The target is a Haloarculaceae protein containing a glutamyl-tRNA reductase dimerisation domain, represented by this sequence: MSRNTESPVDVDEALTHIDSRGAKIRKEQLERTLSQLQADSELTADQRLAVERLSERLVDRLLAVPRASLQDAAQNADEETIETAMSLFE

The starting design is an 88-residue minibinder: PSLRERLKKEYKKIKKKVLKKLGIKHKKVYREIEKKIDDNKDKIIEMILEELSGFSDDTVVKIVQILVYSTILNRARAFSSKLLVIHN

The site is mostly helical. Target Leu54, Leu58 and Leu62 form a nonpolar strip bordered by Arg53, Arg57 and Arg61, and the binder lays its second and third helices against it. All structures and outcomes here come from computation, and none from an experiment. Each candidate mutates the best design so far.

What happens if the binder takes E51Q and V68F together? This candidate scores below the start. Binder Glu51, in the second helix, forms salt bridges with target Arg53 and Arg57, while Val68, in the third, rests on target Leu58. The mutant cannot be placed reliably, so lost charge and added bulk are both only suspects.

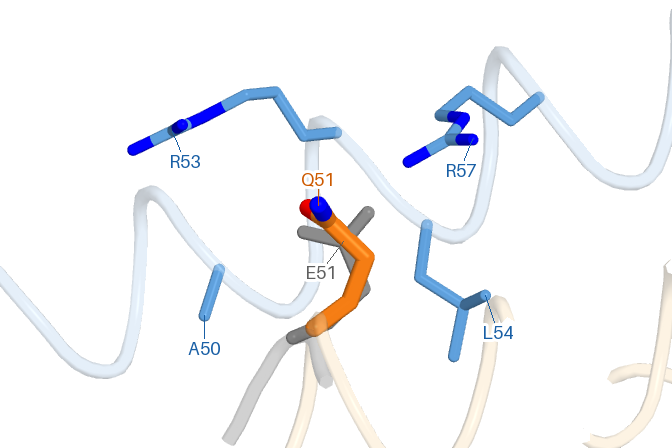
E51Q, with the old side chain gray, the new one orange, and target Ala50, Arg53, Leu54 and Arg57 blue. Here and below, any dashes link polar atoms that lie close in one sampled model; the text counts only contacts that most of the models share.

How about E51D with F55W? The pair is predicted to weaken binding. The shorter Asp51 keeps the salt bridge to target Arg57 but loses Arg53. In the loop between the binder's helices, Trp55 touches target Gln47, Ala50 and Val51, as phenylalanine does. This candidate cannot separate the two effects.

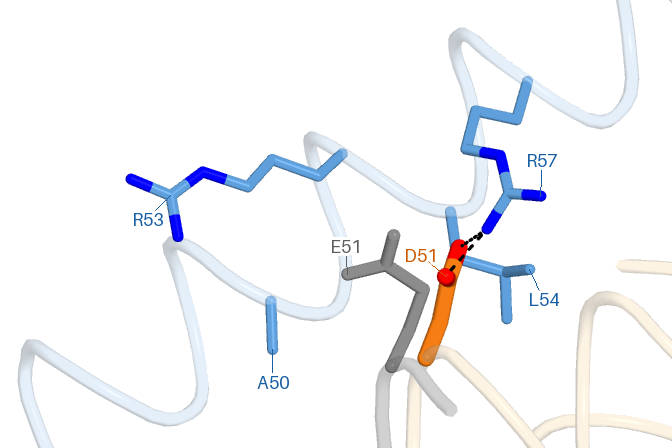
E51D beside target Arg53, Leu54 and Arg57.

What does a single added hydroxyl, F55Y, do? It scores below the start. The original ring lies against target Gln47, Ala50 and Val51, and a hydroxyl may fit that largely nonpolar spot poorly, though there is no trustworthy model of the mutant complex to check.

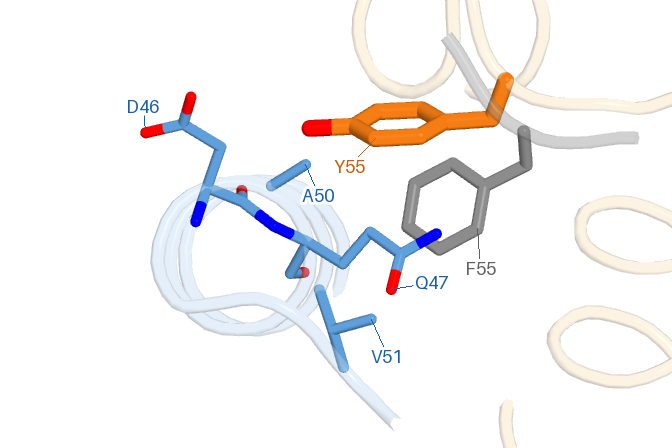
F55Y near target Asp46, Gln47, Ala50 and Val51.

Where does V68W with F79I land? It too falls below the start. Binder Val68 ordinarily meets target Leu58, and Phe79 meets target Leu88, but the mutant's placement is uncertain. Both candidates with a large aromatic at 68 lack a reliable complex, which suggests crowding, although neither tests that position alone.

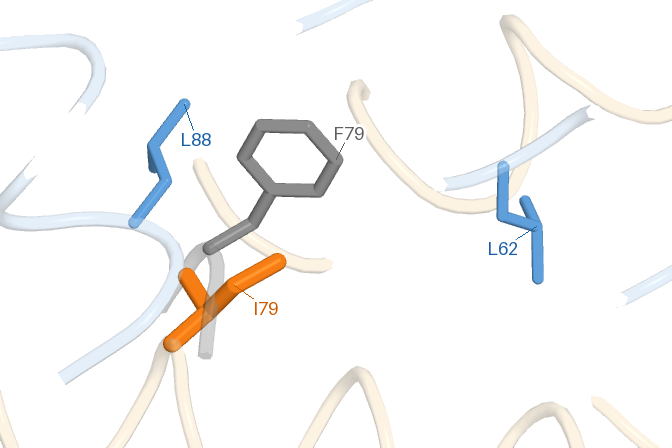
F79I with target Leu62 and Leu88.

And E51D by itself? Predicted binding is about unchanged. Here aspartate reaches both target Arg53 and Arg57, so a shorter acid appears sufficient. That points to tryptophan at 55, alone or in combination, as the likelier problem in the earlier pair.

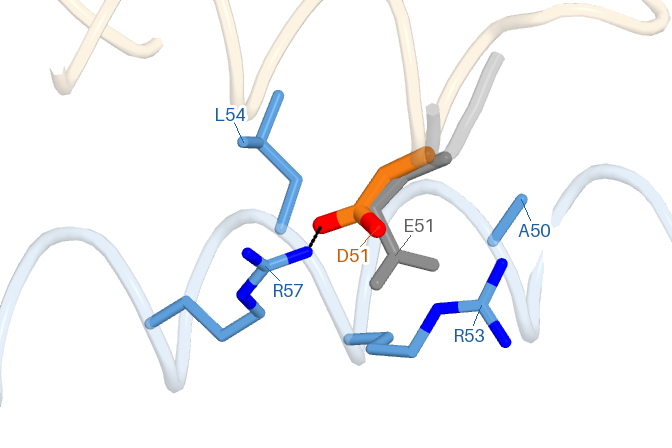
E51D among target Ala50, Arg53, Leu54 and Arg57.

What follows from combining F55Q and N74E? The candidate scores level with the start. Gln55 trades the ring's packing for a hydrogen bond to target Gln47. Position 74 leaves target Ile25, and its new carboxylate pairs with target Arg32 while sitting near the similarly charged Glu28. Gains and losses may cancel.

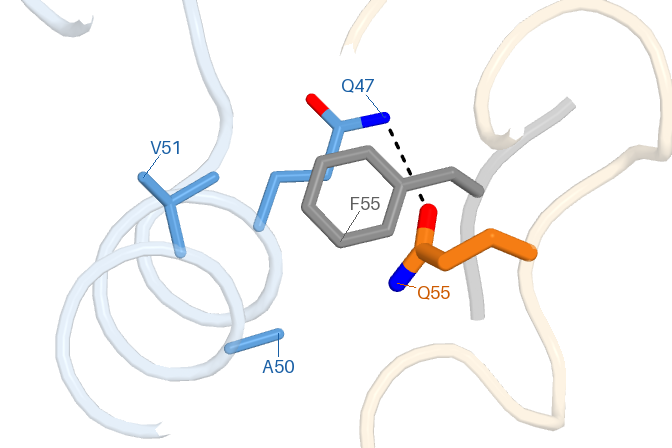
F55Q beside target Gln47, Ala50 and Val51.

Does reversing a charge with K82D matter? It makes little difference to the prediction. Lys82, late in the third helix, only grazes target Ser87 and Leu88. Aspartate contacts target Pro66, while binder Arg75 and Phe79 lose their contacts with target Leu88. Neither charge seems preferred here.

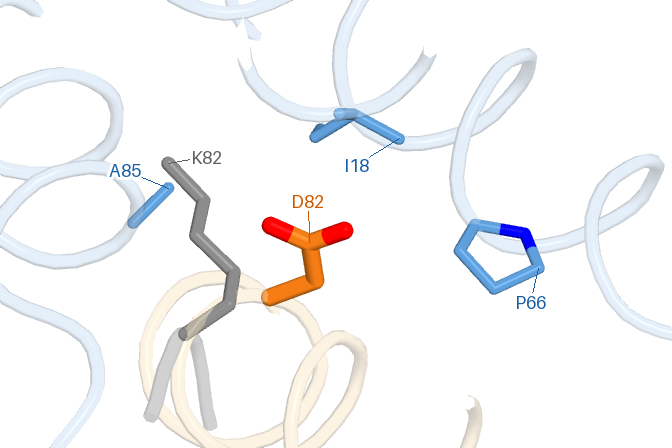
K82D near target Ile18, Pro66 and Ala85, with the old binder overlaid on the new pose.

What about trimming a lysine with K41A? The result is again a tie. Neither side chain at this second-helix position keeps a contact with the target, which probably explains the indifference. The start remains the best design so far.

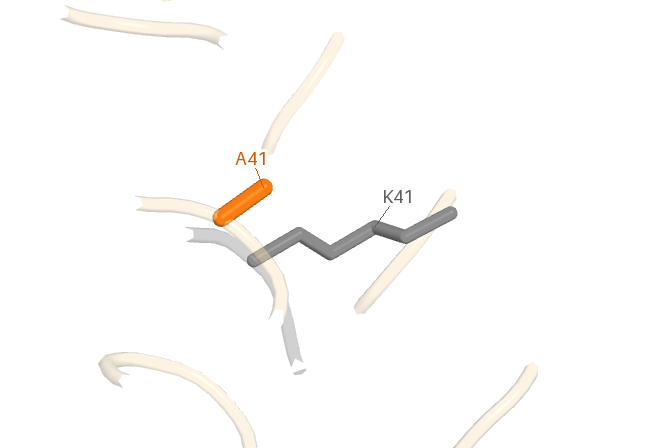
K41A, with no target residue close enough to draw.

How does K36Y, on the same helix, fare? It scores above the start and is carried forward. Lysine has no consistent partner, whereas tyrosine lies against target Leu62 and Pro66 and hydrogen-bonds to the Leu62 backbone, plausibly extending the interface. The third helix also changes partners: binder Phe79 moves from target Leu88 to Pro66, and binder Ala78 and Lys82 meet target Phe89 and Ala85, respectively.

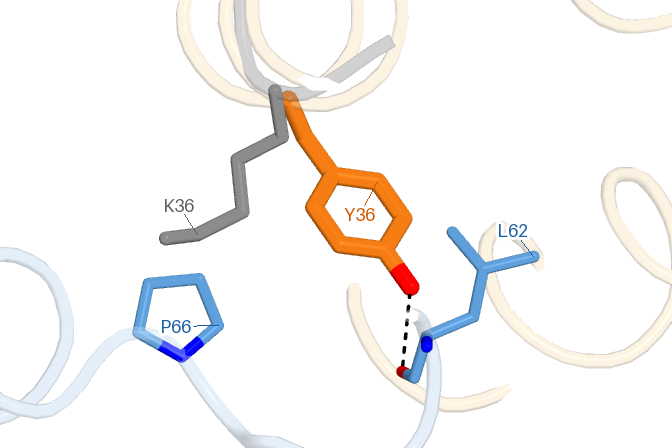
K36Y with target Leu62 and Pro66, the old binder overlaid on the new pose.

With Tyr36 in place, what does K82M do? It is predicted to strengthen binding greatly, and it is kept. Lysine touches target Ala85 and Met86, while methionine settles among target Pro66, Ala85 and Phe89. A flexible, uncharged chain probably suits this nonpolar cluster because it can pack without burying a charge. Binder Arg75 also gains a hydrogen bond to the backbone of target Glu90.

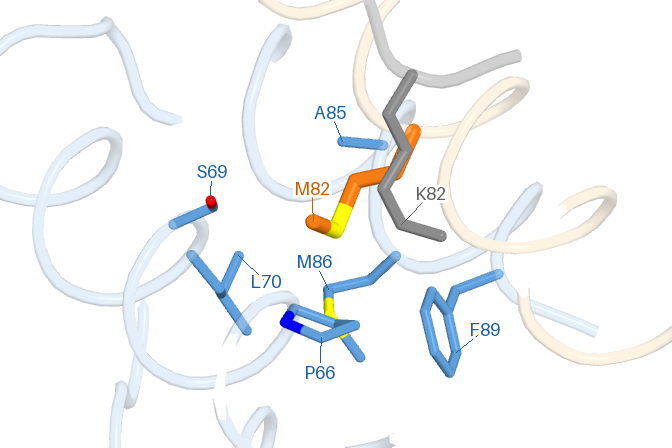
K82M among target Pro66, Ala85, Met86 and Phe89.

What comes of removing a side chain with S70G? This scores below the best design so far. Binder Ser70 hydrogen-bonds to target Gln29, which glycine hardly reaches. The missing bond, along with glycine's tendency to loosen a helix, could account for the cost.

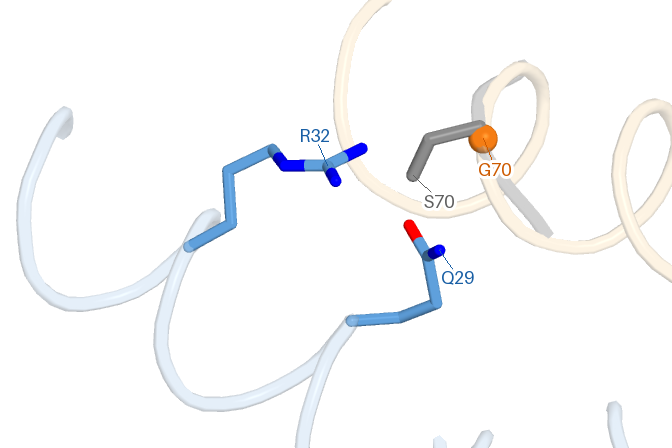
S70G beside target Gln29 and Arg32.

What if M47I accompanies S70G? Predicted binding again weakens. Binder Met47 lies along target Arg57 and Arg61, but the shorter, branched isoleucine reaches only Arg57. The bond to target Gln29 is also gone, so isoleucine's own share is unclear.

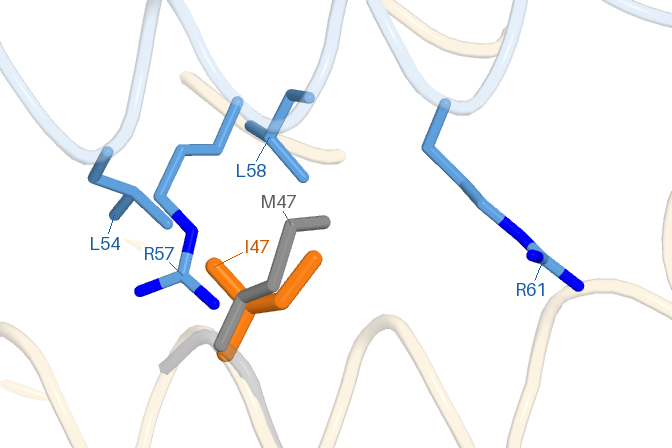
M47I near target Leu54, Arg57, Leu58 and Arg61.

How do M47E and M82L fare together? They score below the best design so far. Glu47 keeps methionine's contacts and adds a salt bridge to target Arg61, while Leu82 holds target Ala85 and Phe89 but misses Pro66. Leucine's shorter reach may matter, though either mutation could be responsible.

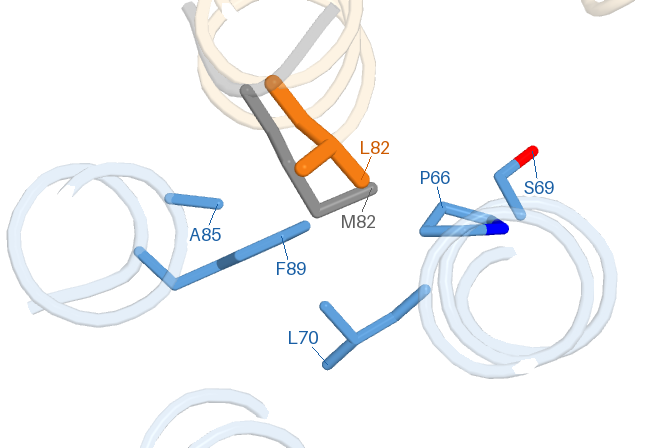
M82L with target Pro66, Ala85 and Phe89.

What is the effect of A78P? It is predicted to weaken binding sharply. Proline touches target Phe89 just as alanine does, but it cannot donate the backbone hydrogen bond that a helix needs. Distortion of the third helix is a reasonable inference, especially as binder Met82, a turn away, loses target Pro66.

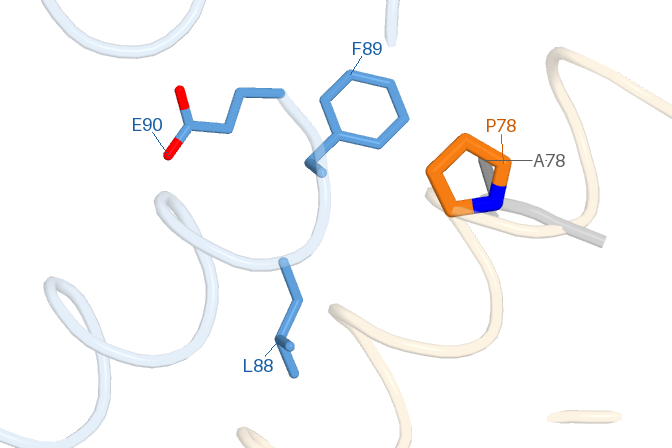
A78P beside target Leu88, Phe89 and Glu90.

And an exchange of nonpolar residues, L67M? The candidate scores below the best design so far. Binder Leu67 sits between two target helices, touching Gln29, Thr33, Leu54 and Ser55. Methionine swaps Gln29 for target Val51, and binder Arg75 loses its bond to target Glu90. These modest changes do not clearly explain the drop.

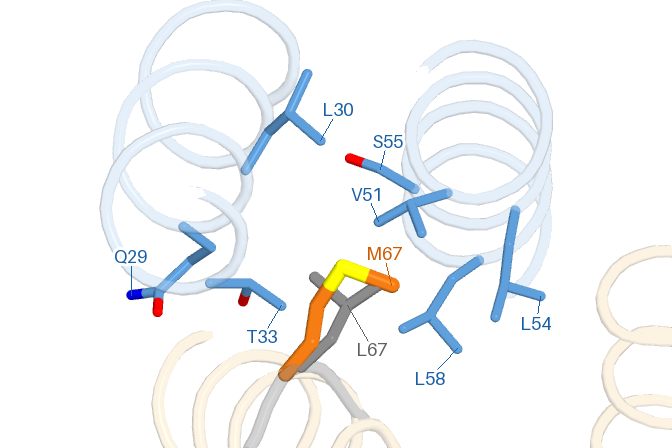
L67M among target Gln29, Thr33, Val51, Leu54 and Ser55.

What do two asparagines, L67N and S70N, bring? They score far below the best design so far. Asn67 hydrogen-bonds to target Thr33 but gives up Gln29, Leu54 and Ser55, and Asn70 fails to keep serine's bond to target Gln29. Lost nonpolar packing is a plausible contributor, though the two mutations are not separated.

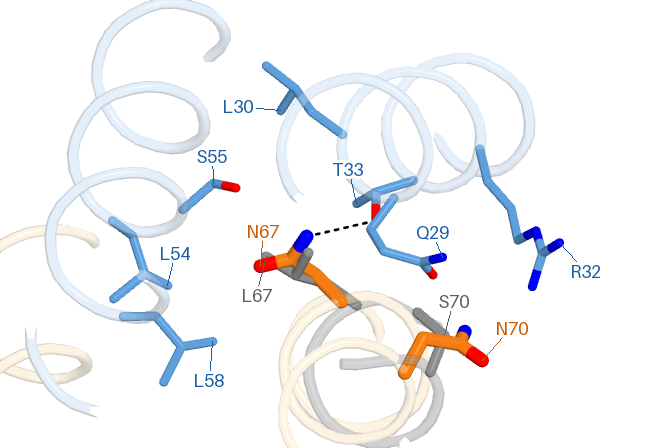
L67N and S70N near target Gln29, Arg32, Thr33, Leu54 and Ser55.

Where does S70G with R75I come out? It scores above the best design so far, and both mutations are carried forward. Arg75 touches target Leu62 and bonds to the Glu90 backbone, whereas isoleucine nestles among target Ile25, Val59, Leu62 and Leu63. Gly70 merely brushes target Gln29 and Arg32. Since S70G alone is unfavorable, the gain most likely comes from isoleucine filling this nonpolar patch.

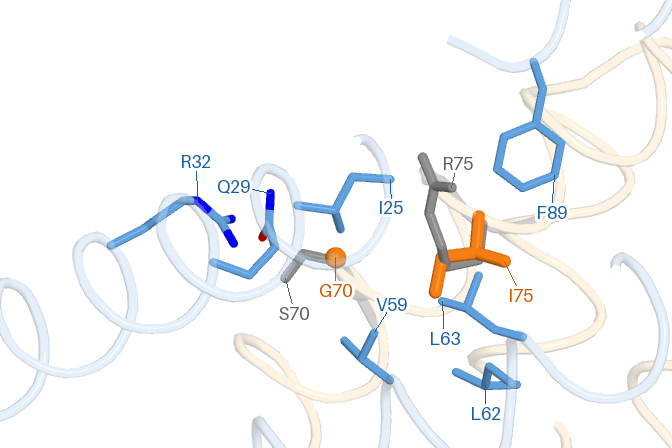
R75I and S70G with target Ile25, Gln29, Arg32, Val59, Leu62 and Leu63.

Does Y36V change the picture? The score stays about the same, and tyrosine is retained. Valine touches target Val65 but loses Leu62, its backbone hydrogen bond included, and Pro66. Binder Met47 meanwhile shifts onto target Leu54 and Leu58, which may compensate. Tyrosine's particular contacts thus appear dispensable in this setting.

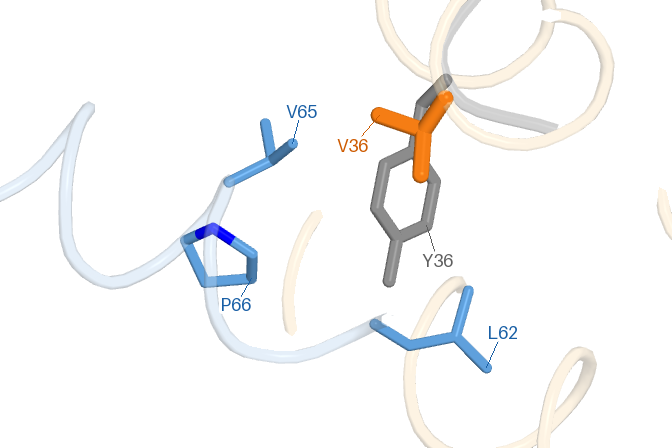
Y36V beside target Leu62, Val65 and Pro66.

What happens when E50M removes an acid? Predicted binding holds roughly steady, and the mutation is not adopted. Binder Glu50 forms a salt bridge with target Arg57, which methionine only skims. That bridge may be expendable because binder Glu51 pairs with the same arginine.

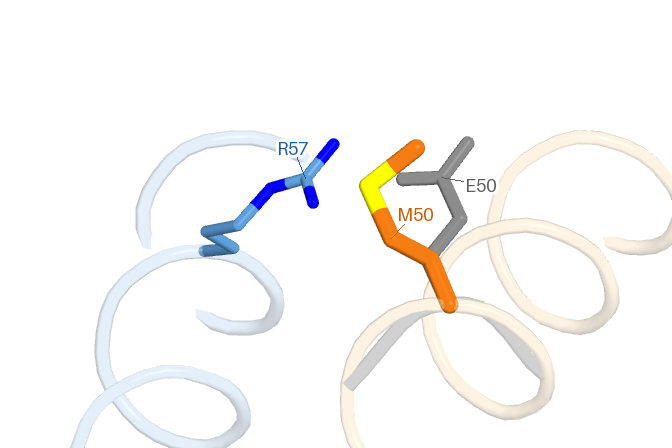
E50M next to target Arg57.

The best design overall carries K36Y, S70G, R75I and K82M, scores far above the start, and has a confidently predicted interface: PSLRERLKKEYKKIKKKVLKKLGIKHKKVYREIEKYIDDNKDKIIEMILEELSGFSDDTVVKIVQILVYGTILNIARAFSSMLLVIHN

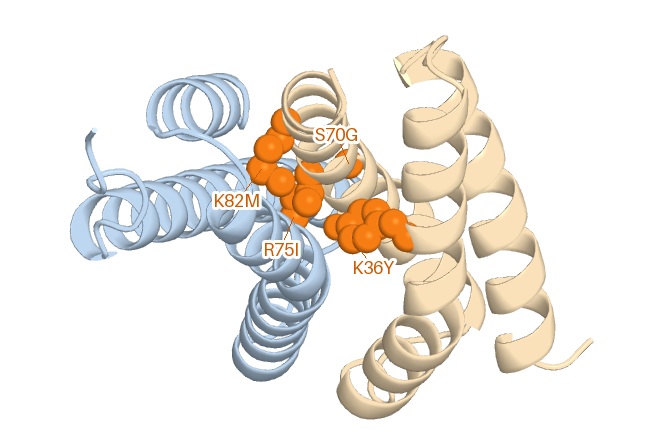
The final complex, with the target pale blue, the binder pale orange, and side chains that differ from the start as orange spheres.

What, then, does this target want from a binder? The predictions chiefly favor nonpolar side chains fitted to its nonpolar patches: methionine at 82 against target Pro66, Ala85 and Phe89, isoleucine at 75 against target Ile25, Val59, Leu62 and Leu63, and leucine at 67 between the target's helices. At 36, tyrosine outscores lysine, and valine does about as well as tyrosine in the final design. An acid of either length at 51 suits target Arg53 and Arg57, while binder positions 41 and 50 tolerate the changes tried.

The predictions disfavor proline at 78, methionine at 67 and tyrosine at 55. With less certainty, because the mutations come in pairs, they also disfavor tryptophan at 55, asparagine at 67 and large aromatics at 68. Glycine at 70 is present in the best design, yet in the only direct comparison the predictions prefer serine, with its hydrogen bond to target Gln29.